User: The target is an ANTAR domain-containing protein from Streptomyces.

Target sequence: MLSKNRGDGAGKEFSHALGSHASVERATGVLHAVHGMSPAAGFEVLREVAQHTGLTLHSVAESVMAWALGGPLPEMVDQELNAAVRRRMPGDGTQQPG

Starting binder: SEEEEEVRELFRRALEIKRRTAEELARNPAISAEEGLDRFLRKLEELRRRNPRISERMVNFIFGVGVVYIFLPRRNQ

Folding the sequences together gives this model.
């Protein structure tokens, strides 16, 4: 299972068990279950986190999935995720005319 | 409408798969969380194979929802 130097290190041992390429849709499901976000809003949260952390969208989604399975969420991702969710869920404040 | 009925039926089938997977895990405590998720995913993929109207996106979204409901908040809900 060692890498073959195809120039990206993609053949990694982690993406194997959960499927390969669907992480973004799976992570939006996690956000829906945890925060009640629509699929579109969840996608925008993931995209914003990727933008702010410099990670790819895929990498952010994989981090969310690993966290949902009991692993740690990297601190940068955790902070940016919470901020992005907060921006889209106004809590009990009515800062906008509704 | 006919489309609304189909979507609702597919959703019911996916919920049944989630329920069955949760029952298997409860019945067999030796099954690891990782294996339980793999069984859940395989059942969803089989449903998609039998029902060409179910998209891969829908399956993956439902998988993410199921991960949370099966593993993350079960103890305190």
């Amino acid at each position: 299972m060692l890498s073959k130097n195809r120039g990206d290190g993609a053949g990694k041992e982690f993406s194997h068990a959960l499927g390969s390429h669907a992480s973004v849709e799976r992570a939006t499901g996690v956000l829906h279950a945890v925060h009640g976000m629509s699929p579109a809003a969840g996608f925008e949260v993931l995209r914003e986190v990727a933008q702010h952390t410099g990670l790819t969208l895929h990498s952010v989604a994989e981090s969310v999935m690993a966290w949902a399975l009991g692993g740690p969420l990297p601190e940068m991702v955790d902070q940016e995720l919470n901020a992005a969710v907060r921006r889209r869920m106004p809590g009990d404040g009515t800062q906008q005319p509704g | 409408s006919e489309e609304e009925e189909e979507v609702r039926e597919l959703f019911r089938r996916a919920l049944e798969i989630k329920r069955r997977t949760a029952e298997e895990l409860a019945r067999n405590p030796a099954i690891s969380a990782e294996e339980g998720l793999d069984r859940f995913l395989r059942k969803l993929e089989e449903l998609r194979r039998r029902n060409p109207r179910i998209s891969e996106r829908m399956v993956n979204f439902i998988f993410g929802v199921g991960v949370v409901y099966i593993f993350l908040p079960r103890r305190n809900q």

Advisor: All structures and outcomes here are computed, so each verdict reflects a prediction and no laboratory measurement.

User: After Phe63Asp + Val65Leu + Phe71Trp, is the binder predicted to attach better?

Advisor: No, far less well. In the starting binder's third helix, Phe63 rests against the target's Arg26 and Met65, Val65 meets its Gly29, and Phe71 grazes its Ala68. The variant cannot be placed reliably, and no single swap can be blamed.

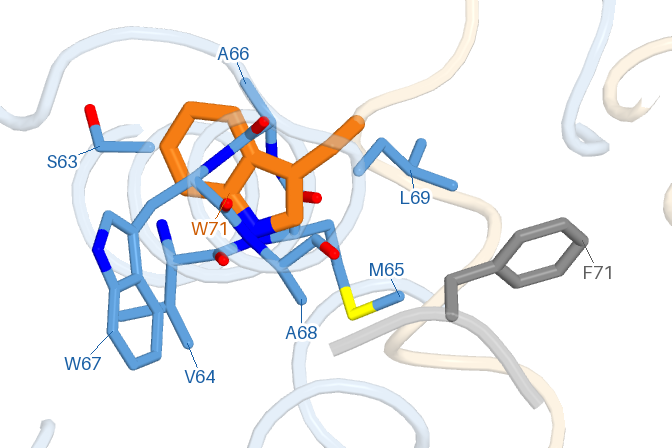
Phe71Trp overlaid on the earlier pose near target Trp67, Ala68 and Leu69, with old side chains gray, new ones orange and target residues blue. Only one of the repeated predictions is pictured each time, with dashes for its possible hydrogen bonds; the text follows the consensus of the predictions, so the two can differ.

User: Does Lys18Ala represent a predicted improvement in binding?

Advisor: Yes, an improvement. Neither residue at this first-helix position keeps contact with the target, and binder Tyr69 loses target Ala33, so the contacts don't explain the gain. Alanine may help by favoring a helix. This becomes the parent sequence, the best so far and the basis for the next step.

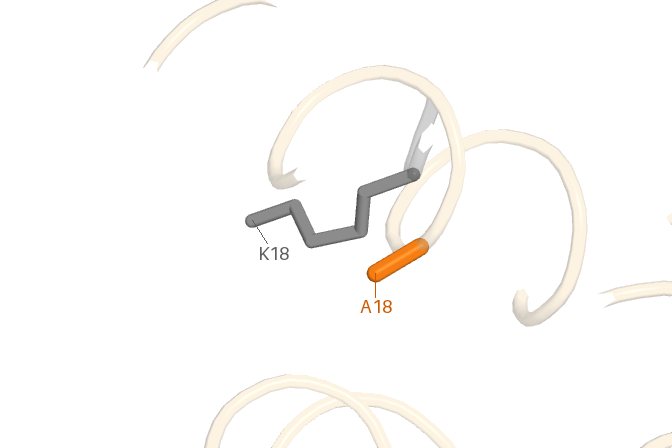
Lys18Ala, with no target residue close enough to draw.

User: Is Gly64Gln predicted to be beneficial, detrimental or neutral?

Advisor: Strongly detrimental. Gly64, in the binder's third helix, lightly touches the target's Arg26, Gly29, Val30 and Met65. With glutamine, no dependable pose emerges. The helices probably approach too closely here to admit a side chain, so glycine stays.

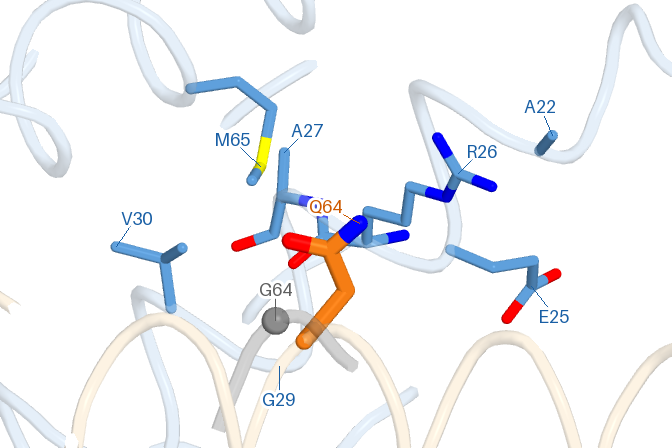
Gly64Gln overlaid on the earlier pose, among target Arg26, Gly29, Val30 and Met65.

User: With Leu41Glu + Asn60Gln + Phe63Tyr, should we expect the binder to improve?

Advisor: No, expect no meaningful change. Binder position 41 gives up a faint touch on target Arg26. Gln60 keeps asparagine's hydrogen bond to Arg26 and contact with Ala22 but loses Glu25, while Tyr63 lies against Arg26 as phenylalanine does. Binder Leu37 also loses target Leu69. Retaining an amide and a ring may preserve what matters. The parent sequence stands.

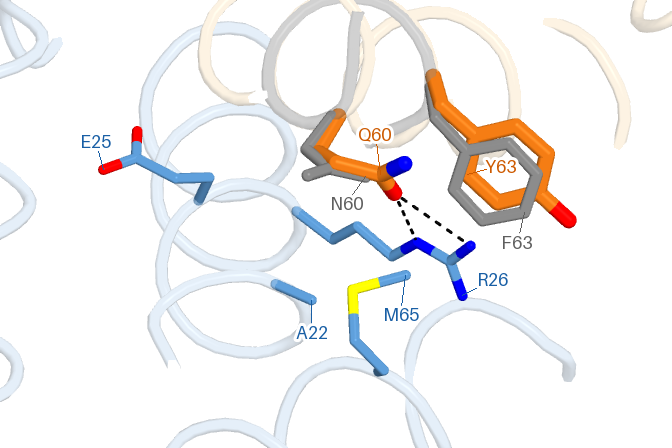
Asn60Gln + Phe63Tyr beside target Ala22, Glu25, Arg26 and Met65.

User: Would Phe61Asn give a firmer predicted hold on the target?

Advisor: No, a weaker one. The binder's Phe61 covers the target's Thr28, Gly29, His32 and Pro39, whereas asparagine offers only a hydrogen bond to Thr28. That seems a poor trade for a broad nonpolar ring, and the swap is dropped.

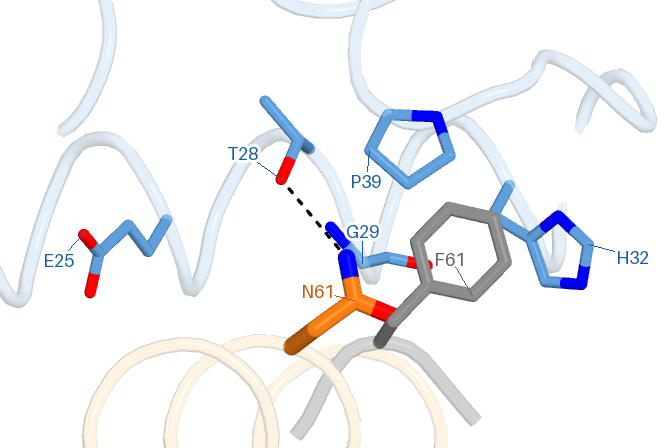
Phe61Asn facing target Thr28, Gly29, His32 and Pro39.

User: Does the modelled binder attach better after Phe61His + Gly64Ser + Val65Leu?

Advisor: No, far less well, and its placement becomes uncertain. These swaps alter the ring over target Thr28 to Pro39 and enlarge both close neighbors of target Gly29. Crowding at binder position 64 would fit the glutamine result, but this step cannot separate the causes.

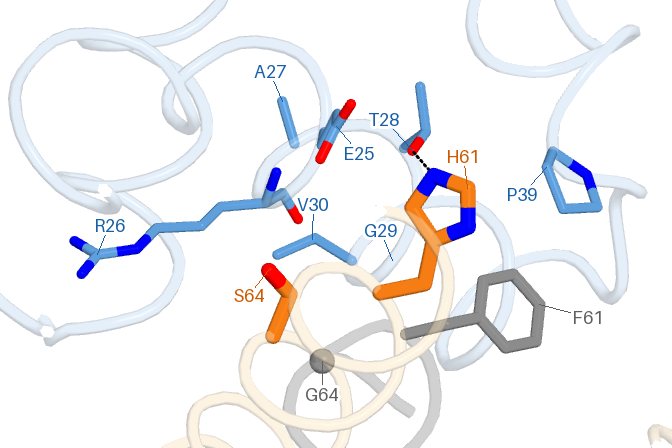
Phe61His + Gly64Ser near target Arg26, Thr28, Gly29 and Pro39.

User: Is Leu72Ala an improvement in predicted binding?

Advisor: No, neither better nor worse. In the parent sequence, Leu72 only brushes target Val34, and alanine makes no lasting contact. Binder Leu37 and Val67 also lose target Leu69 and Met65, respectively. This third-helix leucine appears dispensable, though it stays.

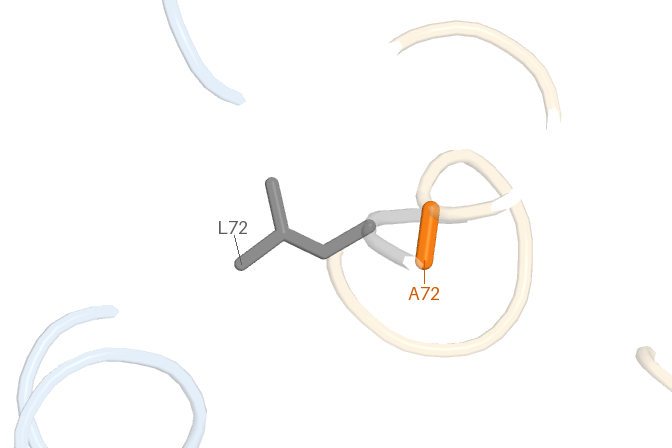
Leu72Ala, with the old binder overlaid on the new pose and no target residue within drawing range.

User: Which label does the prediction give Leu10Phe: beneficial, detrimental or neutral?

Advisor: Beneficial. Position 10 lies in the binder's first helix, and neither side chain steadily touches the target. Phenylalanine might improve the binder's internal packing, but the contacts offer no explanation. It joins Ala18 in the parent sequence.

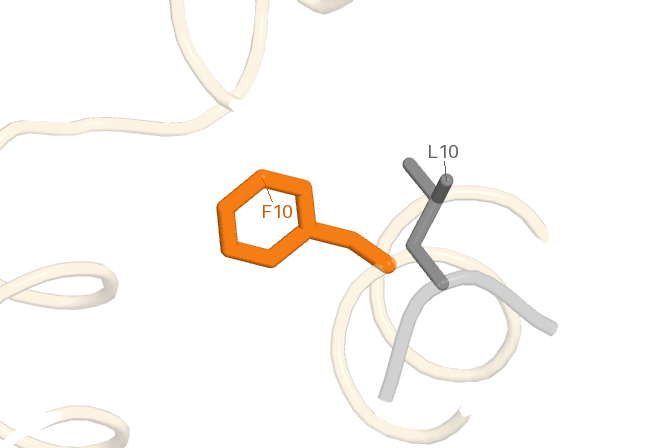
Leu10Phe, with no target residue nearby to show.

User: If we introduce Phe71His, should we expect improvement?

Advisor: No, expect a decline. The binder's Phe71 now leans on target Leu69. Histidine keeps that contact and adds a hydrogen bond to the Leu69 backbone, yet fares worse. A large nonpolar ring probably suits the leucine better, so Phe71 remains.

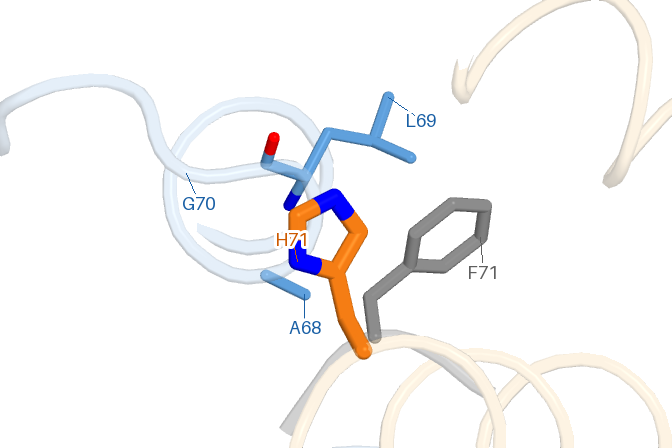
Phe71His beside target Ala68, Leu69 and Gly70.

User: Is Glu34Lys + Glu45Asp + Phe63Met predicted to hold the target more firmly?

Advisor: No, less firmly. Binder positions 34 and 45, in the second helix, have no stable target contact before or after. Met63 keeps target Arg26 and also reaches Leu18. Losing the ring may hurt, but so may the charge reversal at 34 or aspartate's weaker helix preference at 45. None is kept.

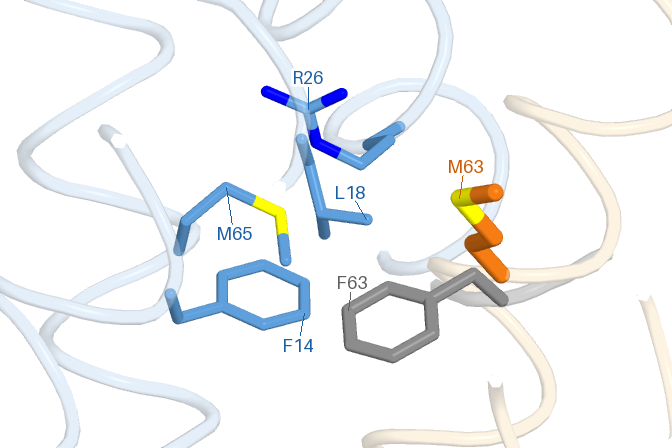
Phe63Met among target Phe14, Leu18, Arg26 and Met65.

User: After Glu34Val + Gly64Ala + Val68Ala, is attachment predicted to be better?

Advisor: No, far worse, with no trustworthy pose. Binder Glu34 has no steady partner, but Gly64 skims the target's Arg26, Gly29 and Val30, and Val68 fills a nonpolar patch formed by its Val30, Ala33 and Val34. Crowding at 64 and lost packing at 68 are both plausible causes.

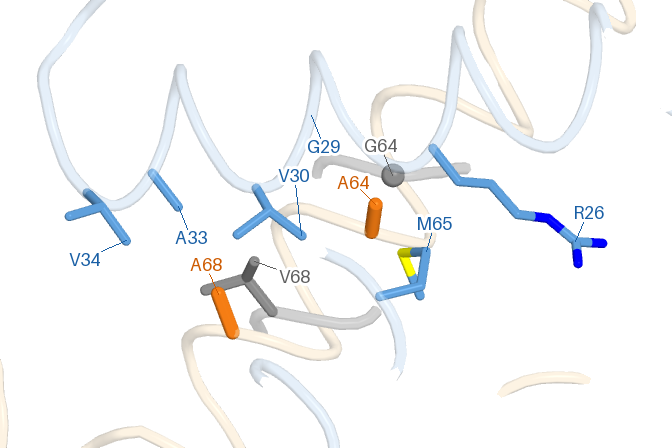
Gly64Ala + Val68Ala opposite target Gly29, Val30, Ala33 and Val34.

User: Does Asn60Val improve computed binding?

Advisor: No, it is a large regression. Both binder residues touch the target's Ala22, Glu25 and Arg26, but asparagine also hydrogen-bonds to the charged pair, which valine's side chain cannot do. Together with the tolerated glutamine variant, this suggests the site prefers a polar amide. Asn60 stays.

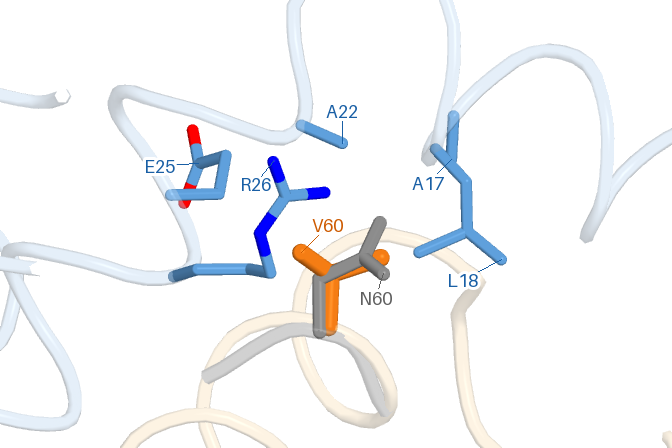
Asn60Val near target Ala22, Glu25 and Arg26, with the old binder overlaid on the new pose.

User: How is Leu37His predicted to rate: beneficial, detrimental or neutral?

Advisor: Neutral. From the binder's second helix, histidine meets target Leu69 just as leucine does. This contact apparently tolerates a more polar partner, but the parent sequence keeps Leu37.

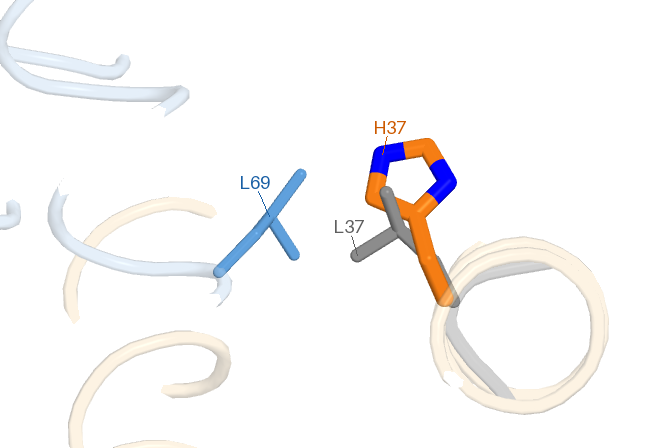
Leu37His against target Leu69, with the old binder overlaid on the new pose.

User: Should we expect a better binder from Val65Ala?

Advisor: No, expect a decline. Alanine still touches target Gly29, and binder Leu41 and Tyr69 even gain contacts with target Phe14 and Ala33, respectively. Valine probably fills the space above the glycine more completely, so it is retained.

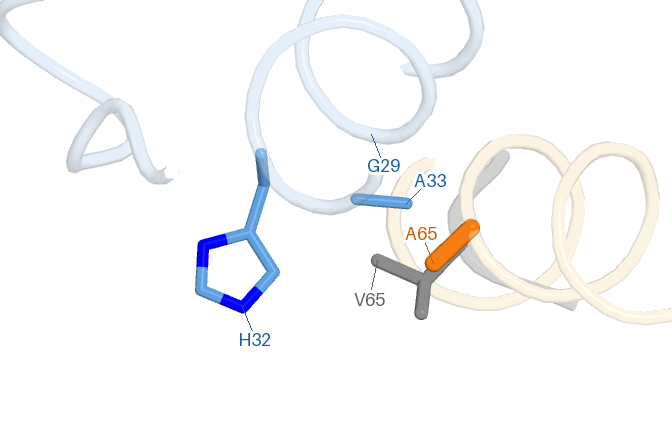
Val65Ala facing target Gly29, His32 and Ala33.

User: Would Glu56Arg make the modelled grip firmer?

Advisor: No, about as firm as before. Glu56, in the binder's third helix, has no persistent target contact, and arginine only grazes target Glu25. The opposite charges seem to meet too loosely to help, and the swap is left out.

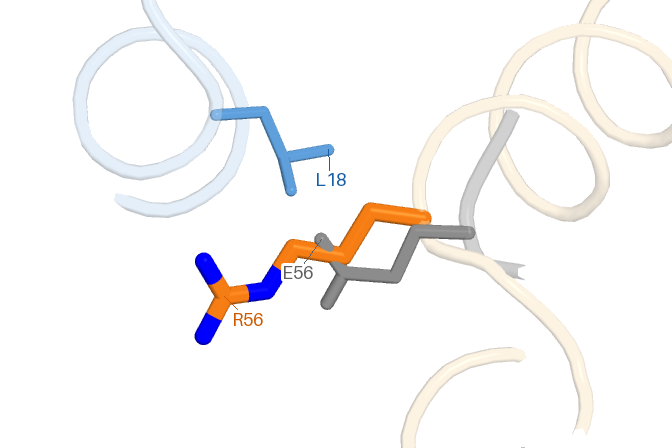
Glu56Arg near target Leu18.

User: With Leu41Glu + Lys43Arg + Phe63His, is the binder predicted to attach better?

Advisor: Yes, it attaches better in the prediction. Binder positions 41 and 43 make no steady target contact either way. His63 rests against target Arg26 as phenylalanine does, while binder Asn60 loses its contact and hydrogen bond with that arginine. The contacts don't explain the gain, and no one swap can take credit. All three enter the parent sequence.

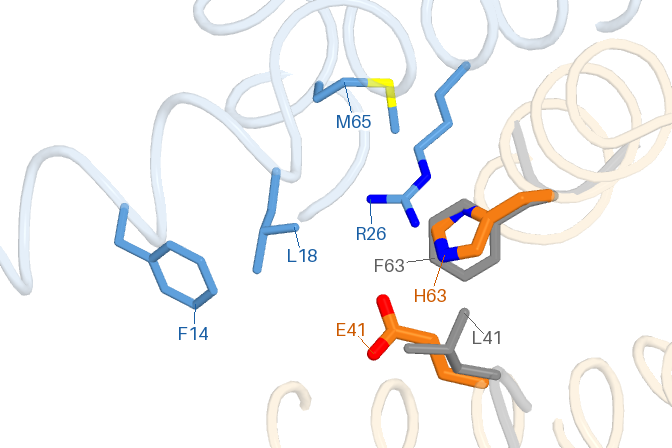
Phe63His + Leu41Glu with target Phe14, Leu18, Arg26 and Met65.

User: Does Phe61Arg + Phe71Leu + Arg75Phe represent a predicted improvement?

Advisor: No, a large regression. Arg61 keeps only Pro39 of the ring's target patch, while Leu71 still meets target Leu69. Binder Arg75 hydrogen-bonds to the backbone of target Trp67 and Gly71 and touches Trp67 and Gly70; phenylalanine merely lies against Leu69 and Gly70.

Binder Asn60 and His63 gain hydrogen bonds to target Arg26, but binder Leu37 and Val67 lose target Leu69, and Val67 also loses Met65. Both ends of the interface seem disrupted, though the blame cannot be divided. The variant is set aside.

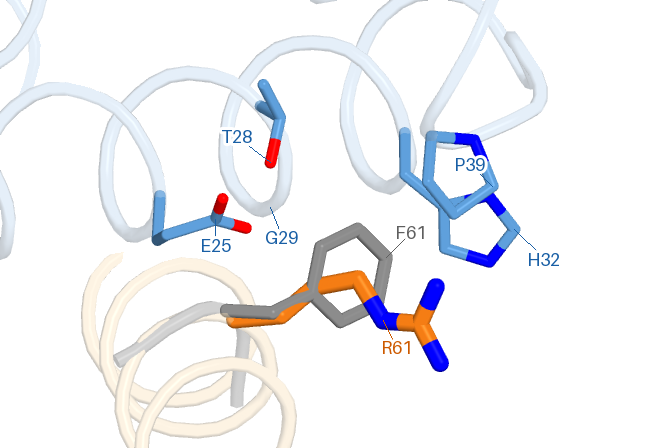
Phe61Arg beside target Thr28, Gly29, His32 and Pro39.

User: Is the predicted effect of His63Gln beneficial, detrimental or neutral?

Advisor: Detrimental. Glutamine keeps the contact with target Arg26 and adds a hydrogen bond, while binder Leu37 loses target Leu69. A flat ring may suit the arginine better, which would fit the phenylalanine, tyrosine and histidine designs faring better than those with aspartate, methionine or glutamine. His63 stays.

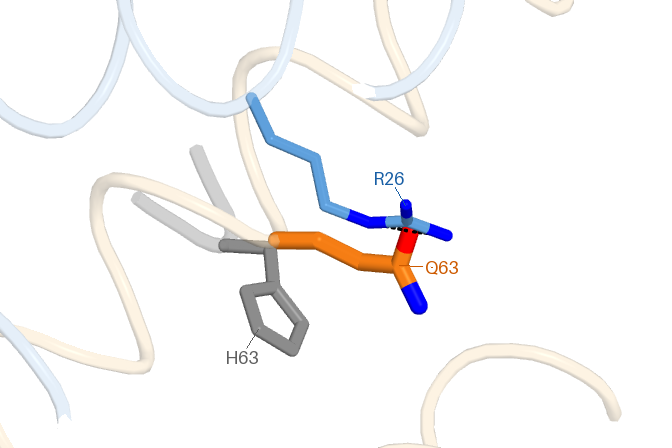
His63Gln next to target Arg26.

User: If we introduce Arg57Lys, should we expect the binder to improve?

Advisor: No, expect little change. The binder's Arg57 forms a salt bridge with target Glu25. Lysine stays against the glutamate without that bridge, suggesting the precise pairing is not essential. The parent sequence keeps arginine.

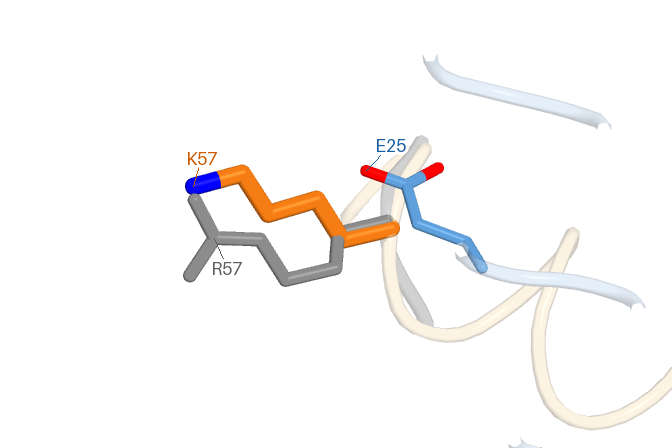
Arg57Lys beside target Glu25.

User: Which design is best overall, and what does this target want?

Advisor: The best carries Leu10Phe + Lys18Ala + Leu41Glu + Lys43Arg + Phe63His. It has a confidently modelled interface and is predicted to bind far better than the start.

Final binder: SEEEEEVREFFRRALEIARRTAEELARNPAISAEEGLDRFERRLEELRRRNPRISERMVNFIHGVGVVYIFLPRRNQ

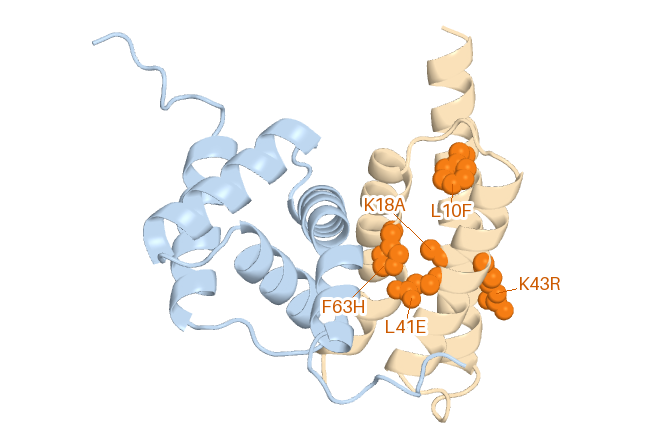
The final complex, with the target pale blue, the binder pale orange and side chains differing from the start as orange spheres.

The predictions favor an interface carried by the binder's third helix. They favor glycine at 64, where every replacement comes with a large decline, and nonpolar neighbors: Phe61 over the target's Thr28, Gly29, His32 and Pro39, and Val65 over its Gly29. Binder Val68 covers target Val30, Ala33 and Val34, and binder Val67 meets target Met65, Ala68 and Leu69, though neither is tested alone.

At one end, they favor an amide at binder position 60 near target Glu25, although the final model shows no hydrogen bond there, and a ring at 63 against target Arg26. At the other, they favor Phe71 against target Leu69, with binder Arg75 plausibly helping through bonds to the target's backbone. Binder positions 37, 56, 57 and 72 tolerate the swaps tried, while Phe10 and Ala18 help without steady target contact.

The predictions argue against crowding Gly64, trimming Val65, putting valine at 60, or trading the rings at 61, 63 and 71 for more polar side chains just to gain a hydrogen bond.